Biochemist: The target is a DeoR family transcriptional regulator from Streptococcus, possibly just one domain of it: MIVKKAAEMIDYGDIIFIDAGTTTELLLEHLDHSKLTVVTNSIHHAAKLVDKNLQTLIIGGYVKNATDASVGQLAVSQLRQLNFDKAFIGMNGIDHSFLTTPDTEEAAIKKTVMDNAQRTYVLADDSKIGQTSFVKVERLEAVTIITNRSDSILLKEIKKKTKVIEV

The starting minibinder is: SVMRRLLDALREFTRRLYAEAAARGIPPRIRVELIVYRPDEDDDEPDEVGATVVVEDPDGVRTYTVRRRSRRRR

The two are predicted to dock like this:
């Protein structure tokens, strides 16, 4: 649902970034072969993208054991040189003002990508609404949030600050 | 594809390195270089692909090459 809506945002010939994580992993199943170019720091995602015969740029860096994601200054430096049409980013917590995640190195990757993307879509189910993690990644106003429908009072307040797509 | 097998090998290799480091109690830093996959090349897949893995721990810096050959090659 969330990832099907996210896939609908992708235009022919786009250059996109796809974040590491289980939600973004599901997005991979909905990518059509076309002139799509995918950039990712996830070795796991990259393996699936190659199977789909998509042009893939796999960002190097220090590989985190738990996620198979490349992080650190080398990864950030590579990402700073790239412009993205769209970015699809996971997030661990969304509060009144900020997108938040627990890991400082992963936060740096997310922030760098957001700075260089024309549009950023944050993919998060409603369980992330009202959670605040250790690291502030970016202000709500910088992204479009794709989430499932809920009666959350906080979600209504978030809609006043930025675009929210409910599925 | 030979690129998929390389990526799978990198994942397995990095997991093995972390498991061995956990047994020693001193986690290394493991980095992998940038990889570009271009599916629209007209010819057969490359005969061989490889990637550099660098392990940094208190004992120093070690460099490995992970390689995979094309199965189409006979």
């Amino acid at each position: 649902m969330i990832v099907k809506k996210a896939a609908e945002m992708i235009d022919y010939g786009d250059i996109i970034f796809i974040d590491a994580g289980t939600t973004t992993e599901l997005l991979l199943e909905h990518l059509d072969h076309s002139k799509l170019t995918v950039v990712t720091n996830s070795i796991h995602h990259a393996a699936k993208l190659v199977d789909k015969n998509l042009q893939t740029l796999i960002i190097g860096g220090y590989v985190k054991n738990a996620t198979d994601a490349s992080v650190g200054q080398l990864a950030v430096s590579q990402l700073r040189q790239l412009n993205f049409d769209k970015a699809f980013i996971g997030m661990n917590g969304i509060d009144h003002s900020f997108l938040t995640t627990p890991d400082t190195e992963e936060a740096a990757i997310k922030k760098t990508v957001m700075d260089n993307a024309q549009r950023t879509y944050v993919l998060a189910d409603d369980s992330k609404i009202g959670q605040t993690s250790f690291v502030k990644v970016e202000r709500l106003e910088a992204v479009t949030i794709i989430t499932n429908r809920s009666d959350s009072i906080l979600l209504k307040e978030i809609k006043k600050k930025t675009k929210v797509i409910e599925v | 594809s030979v690129m998929r097998r390389l990526l799978d090998a990198l994942r397995e290799f990095t997991r093995r390195l972390y498991a061995e480091a956990a047994a020693r109690g001193i986690p290394p830093r493991i980095r992998v270089e940038l990889i570009v996959y271009r599916p629209d090349e007209d010819d057969d897949e490359p005969d061989e692909v490889g990637a550099t893995v660098v392990v940094e721990d208190p004992d120093g810096v070690r460099t490995y090459t992970v390689r995979r050959r094309s199965r189409r090659r006979r």

Structural biologist: The structures and outcomes we discuss are computed predictions, plausible but unverified by measurement.

Biochemist: The first step is R31E. Would that variant bind the target more weakly than its parent, the starting design, or more strongly?

Structural biologist: More weakly, the prediction says. Binder Arg31, in the first strand, lies against target Gly61, Tyr62 and Leu74. With glutamate there is no reliable bound arrangement. A shorter, negative side chain probably covers that aromatic and aliphatic surface less well. The parent stays.

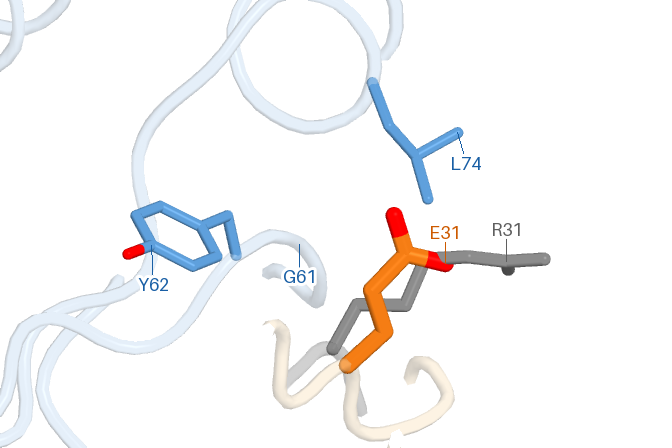
R31E, with the old side chain in gray, the new one in orange, and target Gly61, Tyr62 and Leu74 in blue. The close-ups each come from a single predicted structure, whose polar contacts are dashed; the text follows the consensus of the predictions, so the two can differ.

Biochemist: Does M3L strengthen binding to the target?

Structural biologist: No, predicted binding gets weaker. Met3, in the binder's first helix, rests on target Val50, and the leucine variant cannot be placed with confidence. Both residues are hydrophobic, so methionine's reach and flexibility may be what matters.

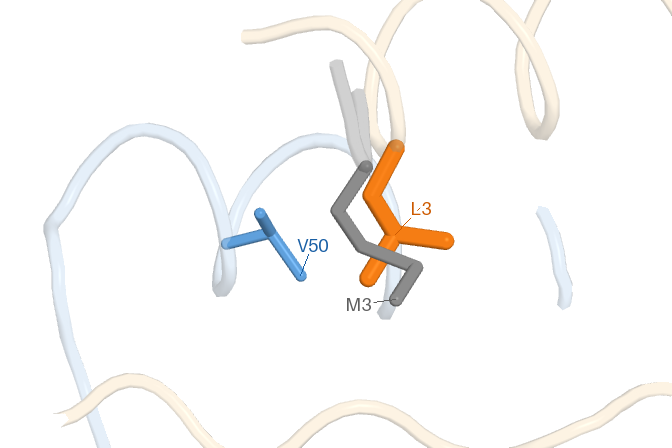
M3L beside target Val50.

Biochemist: Where does Y37L stand relative to the parent?

Structural biologist: Behind it in predicted binding. Tyr37, in the binder's second strand, contacts target Val50, Leu54 and Thr56, hydrogen bonds to Asn53, and pairs its backbone with that of Thr56. How the variant would sit is uncertain. Leucine has neither the broad ring nor the hydroxyl, which plausibly suit this partly polar patch.

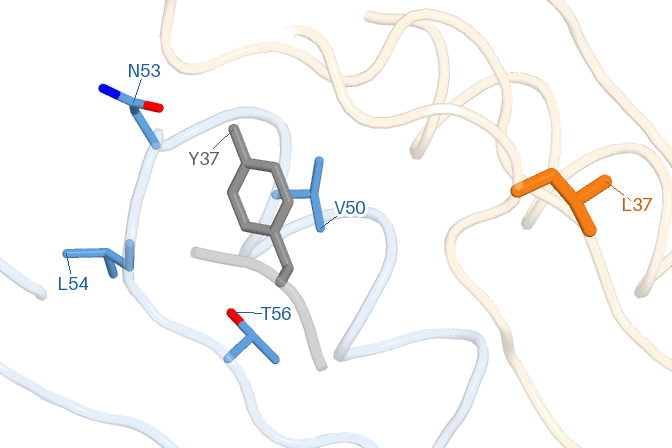
Y37L laid onto the parent's pose, with target Val50, Asn53, Leu54 and Thr56.

Biochemist: Would I35T make binding weaker or stronger?

Structural biologist: Weaker, as modelled. Binder Ile35, also in the second strand, meets target Ile58 through both a backbone hydrogen bond and packing. Threonine could in principle keep the bond, yet no convincing complex emerges. I suspect its smaller, polar side chain is a poor partner for isoleucine.

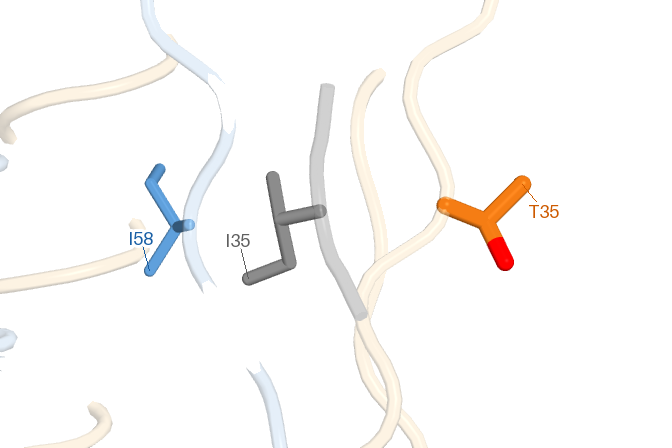
I35T overlaid on the parent's pose, next to target Ile58.

Biochemist: Does I30V tighten binding?

Structural biologist: No, predicted binding stays about the same. Ile30, in the binder's first strand, makes a backbone hydrogen bond with target Val63, and valine keeps it. A main-chain contact presumably cares little about a slightly shorter side chain. With no gain, the parent keeps isoleucine.

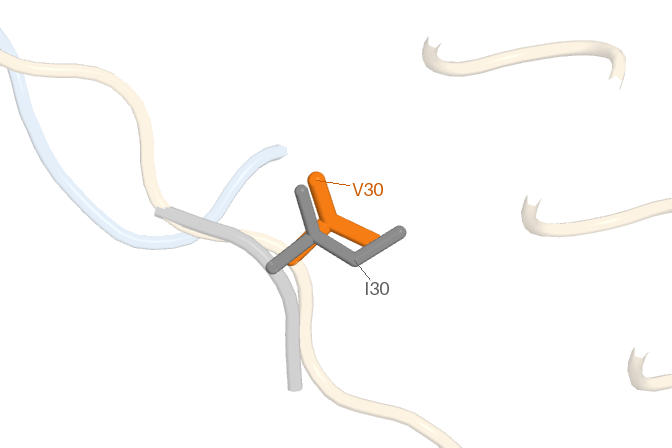
I30V, with no target residue near enough to draw.

Biochemist: How does L34I compare with the parent?

Structural biologist: It is predicted to fall behind. Leu34, in the loop between the binder's first two strands, nestles against target Leu57, Ile58, Ile59 and Gln78. The isoleucine variant has no dependable placement. Size and hydrophobicity hardly change, so branching closer to the backbone may be the difficulty.

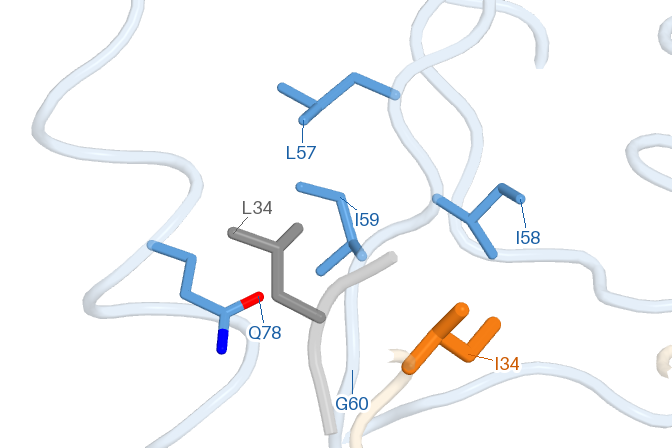
L34I laid onto the parent's pose, with target Leu57, Ile58, Ile59, Gly60 and Gln78.

Biochemist: Would the Y37M variant bind more weakly or more strongly?

Structural biologist: More weakly, by prediction, and its position on the target is unresolved. Methionine is flexible, but cannot reproduce tyrosine's flat face against target Val50 and Leu54, and has no hydroxyl to offer Asn53. Together with Y37L, this suggests that hydrophobicity alone is insufficient here.

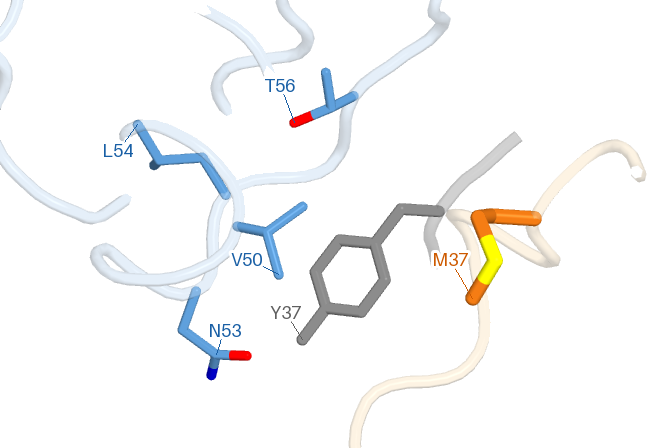
Y37M superimposed on the parent's pose, with target Val50, Asn53, Leu54 and Thr56.

Biochemist: Does P39Y strengthen binding?

Structural biologist: No, binding is expected to weaken. Pro39, in the loop after the binder's second strand, sits against target Asn53, Leu54 and Gln55. With tyrosine, no trustworthy pose appears. The large ring may not fit, or the loop may need proline's stiffness.

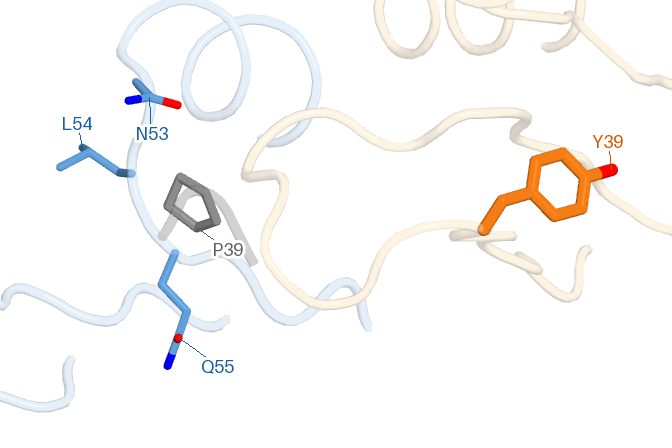
P39Y laid onto the parent's pose, near target Asn53, Leu54 and Gln55.

Biochemist: Where does V49G stand against the parent?

Structural biologist: Behind, in the predictions. Val49, in the binder's third strand, has no consistent contact with the target, so contacts don't explain this, or why the variant's docking becomes uncertain. Valine favors strands while glycine loosens them, so the binder's own fold may suffer.

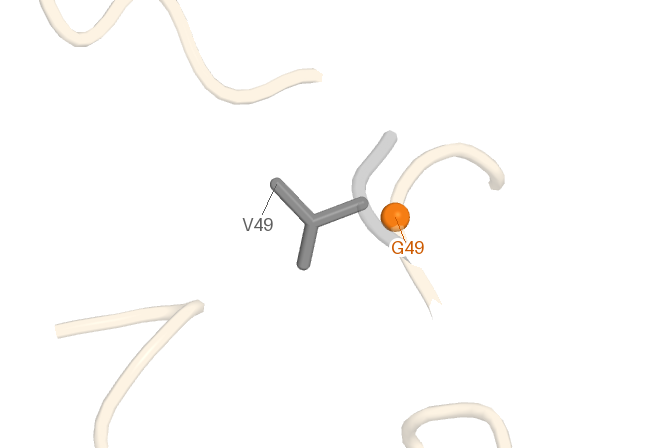
V49G, with no target residue close enough to show.

Biochemist: Would P39H give weaker or stronger binding?

Structural biologist: Weaker is the prediction, with no clear bound pose to replace proline's fit against target Asn53, Leu54 and Gln55. Histidine is smaller than tyrosine, but both add an aromatic ring and free the backbone, so the same explanations may apply. The parent is still the starting design.

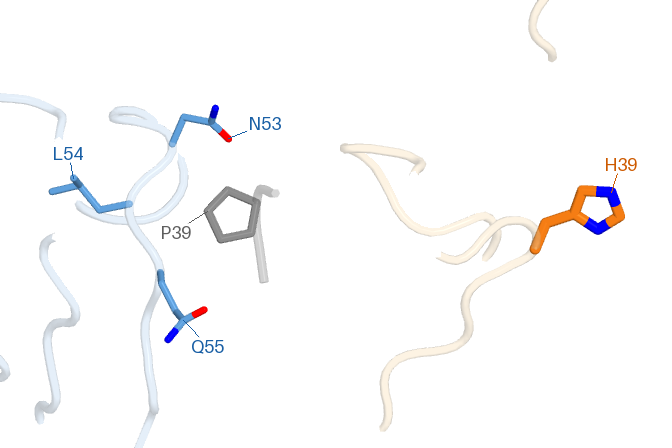
P39H overlaid on the parent's pose, near target Asn53, Leu54 and Gln55.

Biochemist: Does Y18H strengthen binding to the target?

Structural biologist: Yes, it strengthens predicted binding. Tyr18, in the binder's first helix, hydrogen bonds to the backbone of target Val63 and leans on Asn65. Histidine does the same, so the contacts leave the gain unexplained. Perhaps the smaller polar ring makes that bond with easier geometry. Y18H is carried forward in the new parent.

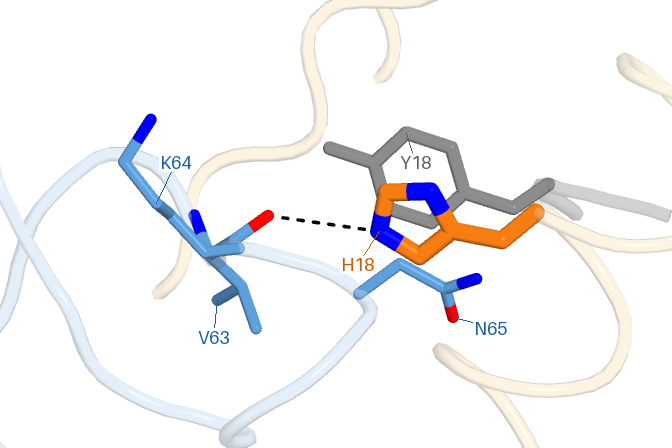
Y18H with target Val63, Lys64 and Asn65.

Biochemist: Where does R38W stand relative to this new parent?

Structural biologist: Behind it in computed binding. Binder Arg38, a loop residue, touches target Gln55. Tryptophan keeps that contact and reaches target Thr37. Elsewhere, binder Leu34 picks up target Ile58, which it doesn't touch in this parent, while binder Tyr37 loses target Leu54. The bulky ring may shift the neighboring strand, at a cost the added contacts don't repay.

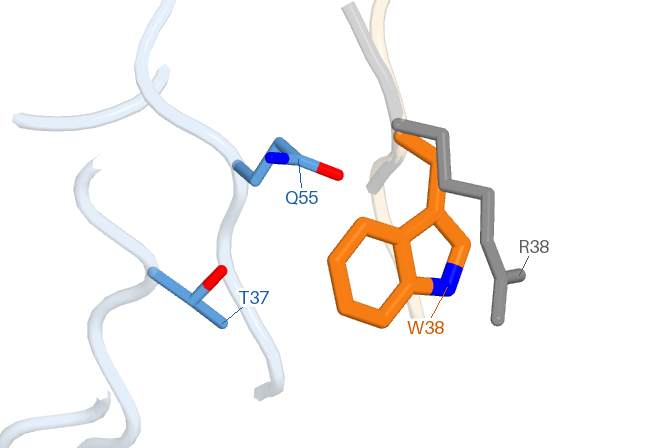
R38W with target Thr37 and Gln55.

Biochemist: With His18 in the binder, would I30V bind more weakly or more strongly?

Structural biologist: Probably neither; the two are predicted to be roughly equal. The backbone bond to target Val63 persists. Binder Tyr37 gains packing against target Asn53, and binder Arg38 a hydrogen bond to target Gln55, without evident benefit. The edit is not kept.

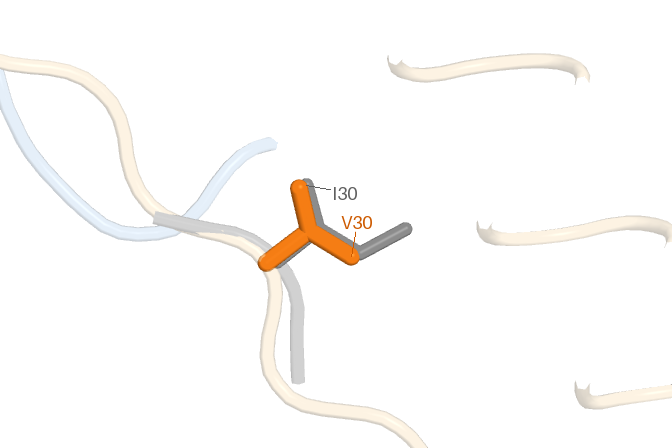
I30V, with no target residue within drawing distance.

Biochemist: Does E33H improve binding?

Structural biologist: No, predicted binding gets far weaker. Binder Glu33, in the loop after the first strand, only grazes target Gly60, yet the histidine variant finds no well-defined position. So slight a contact doesn't account for the drop. Glutamate might instead support the loop's shape or help balance this arginine-rich binder's charge.

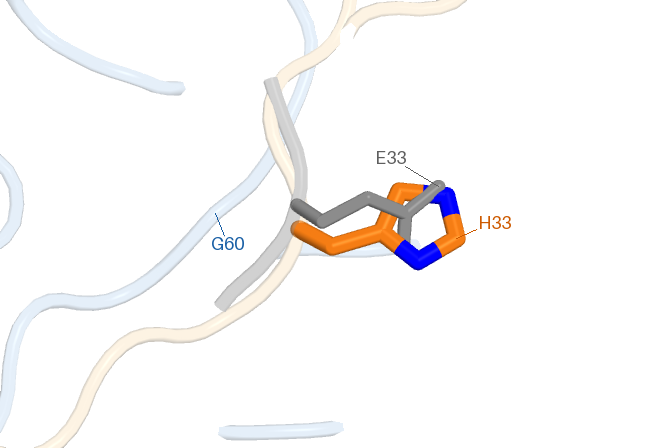
E33H beside target Gly60.

Biochemist: How does R38M compare with the parent?

Structural biologist: It is predicted to be far behind. Arginine lies against target Gln55, whereas the methionine variant yields no reliable complex. Methionine and tryptophan both remove a positive charge and both do worse, so a charged, polar side chain may suit this loop. The contact alone doesn't explain so large a loss.

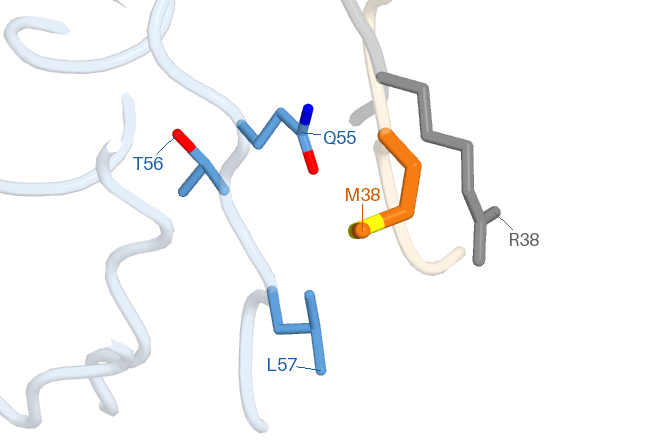
R38M with target Gln55, Thr56 and Leu57.

Biochemist: Would the L34P variant bind more weakly than the parent, or more strongly?

Structural biologist: Far more strongly, as modelled. In this parent, binder Leu34 contacts target Leu57 and Gln78; proline keeps Gln78 and trades Leu57 for Gly60. Packing also appears between binder Leu10 and target Ile43, binder His18 and target Val63, and binder Tyr37 and target Asn53. Binder Arg29 loses its salt bridge to target Glu105, and binder Val36 leaves target Leu57.

Proline restricts the backbone and may hold the loop in a shape that seats the strands and helix better. Since isoleucine did worse here, albeit in the earlier parent, shape seems more important than hydrophobic bulk. L34P joins Y18H in the parent.

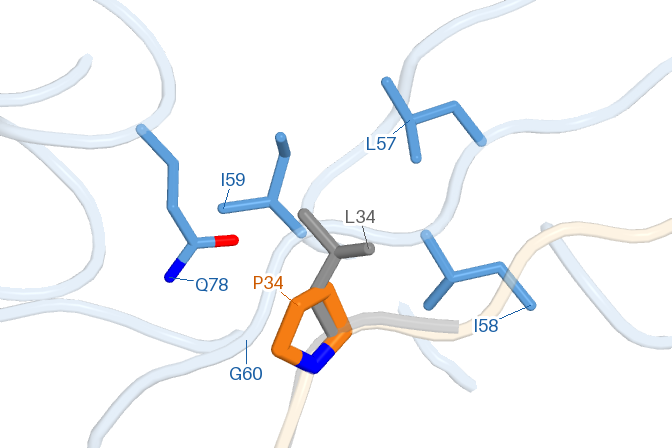
L34P with target Leu57, Ile58, Ile59, Gly60 and Gln78.

Biochemist: Does I30V strengthen binding once the binder has Pro34?

Structural biologist: No, computed binding stays about the same. Either residue makes the backbone hydrogen bond with target Val63, again suggesting that the main chain does the work here. Isoleucine stays.

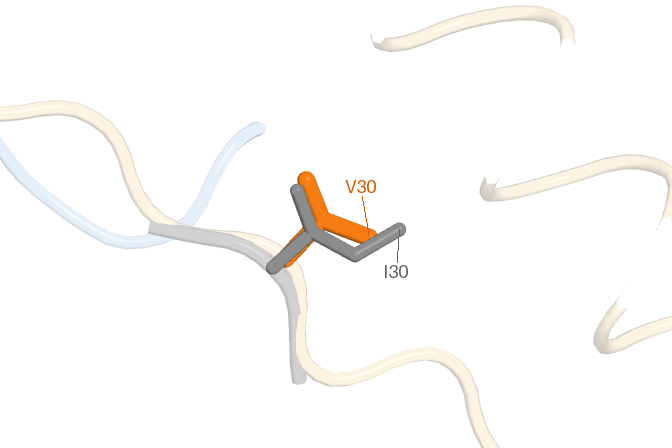
I30V, with no target residue near enough to appear.

Biochemist: Which design is best overall?

Structural biologist: The one carrying Y18H and L34P. It has a confidently modelled interface and is predicted to bind far better than the start: SVMRRLLDALREFTRRLHAEAAARGIPPRIRVEPIVYRPDEDDDEPDEVGATVVVEDPDGVRTYTVRRRSRRRR

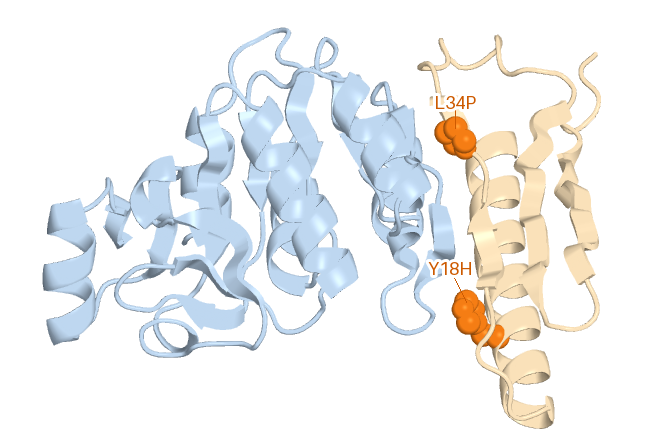
The whole final complex, with the target in pale blue, the binder in pale orange, and the Y18H and L34P side chains as orange spheres.

Biochemist: So what does this target want from a binder?

Structural biologist: The predictions favor backbone pairing, from binder Ile30, Val32, Ile35 and Tyr37 to target Val63, Gly61, Ile58 and Thr56, respectively. Alongside, the binder's helix lays hydrophobic Met3, Leu7 and Leu10 over the target helix running from Ile43 to Val50. Positive side chains meet the nearby acids: binder Arg4 pairs with target Asp51, and binder Arg11 and Arg15 with target Asp68, though no step tests those bridges.

On the binder, the favored side chains are flexible methionine at 3, a small hydrogen-bonding ring at 18, long arginine at 31, hydrophobic isoleucine at 35, and tyrosine, with its ring and hydroxyl, at 37. The loops do best with proline at 34 and 39 and with charged Glu33 and Arg38. Position 30 accepts isoleucine or valine.

The predictions argue against reversing the charge at 31, adding polarity at 35, putting histidine at 33 or glycine at 49, and using aliphatic residues at 37, hydrophobic ones at 38 or aromatic ones at 39. Even conservative edits such as M3L and L34I lower expected binding, so this surface appears to care about shape as well as hydrophobicity.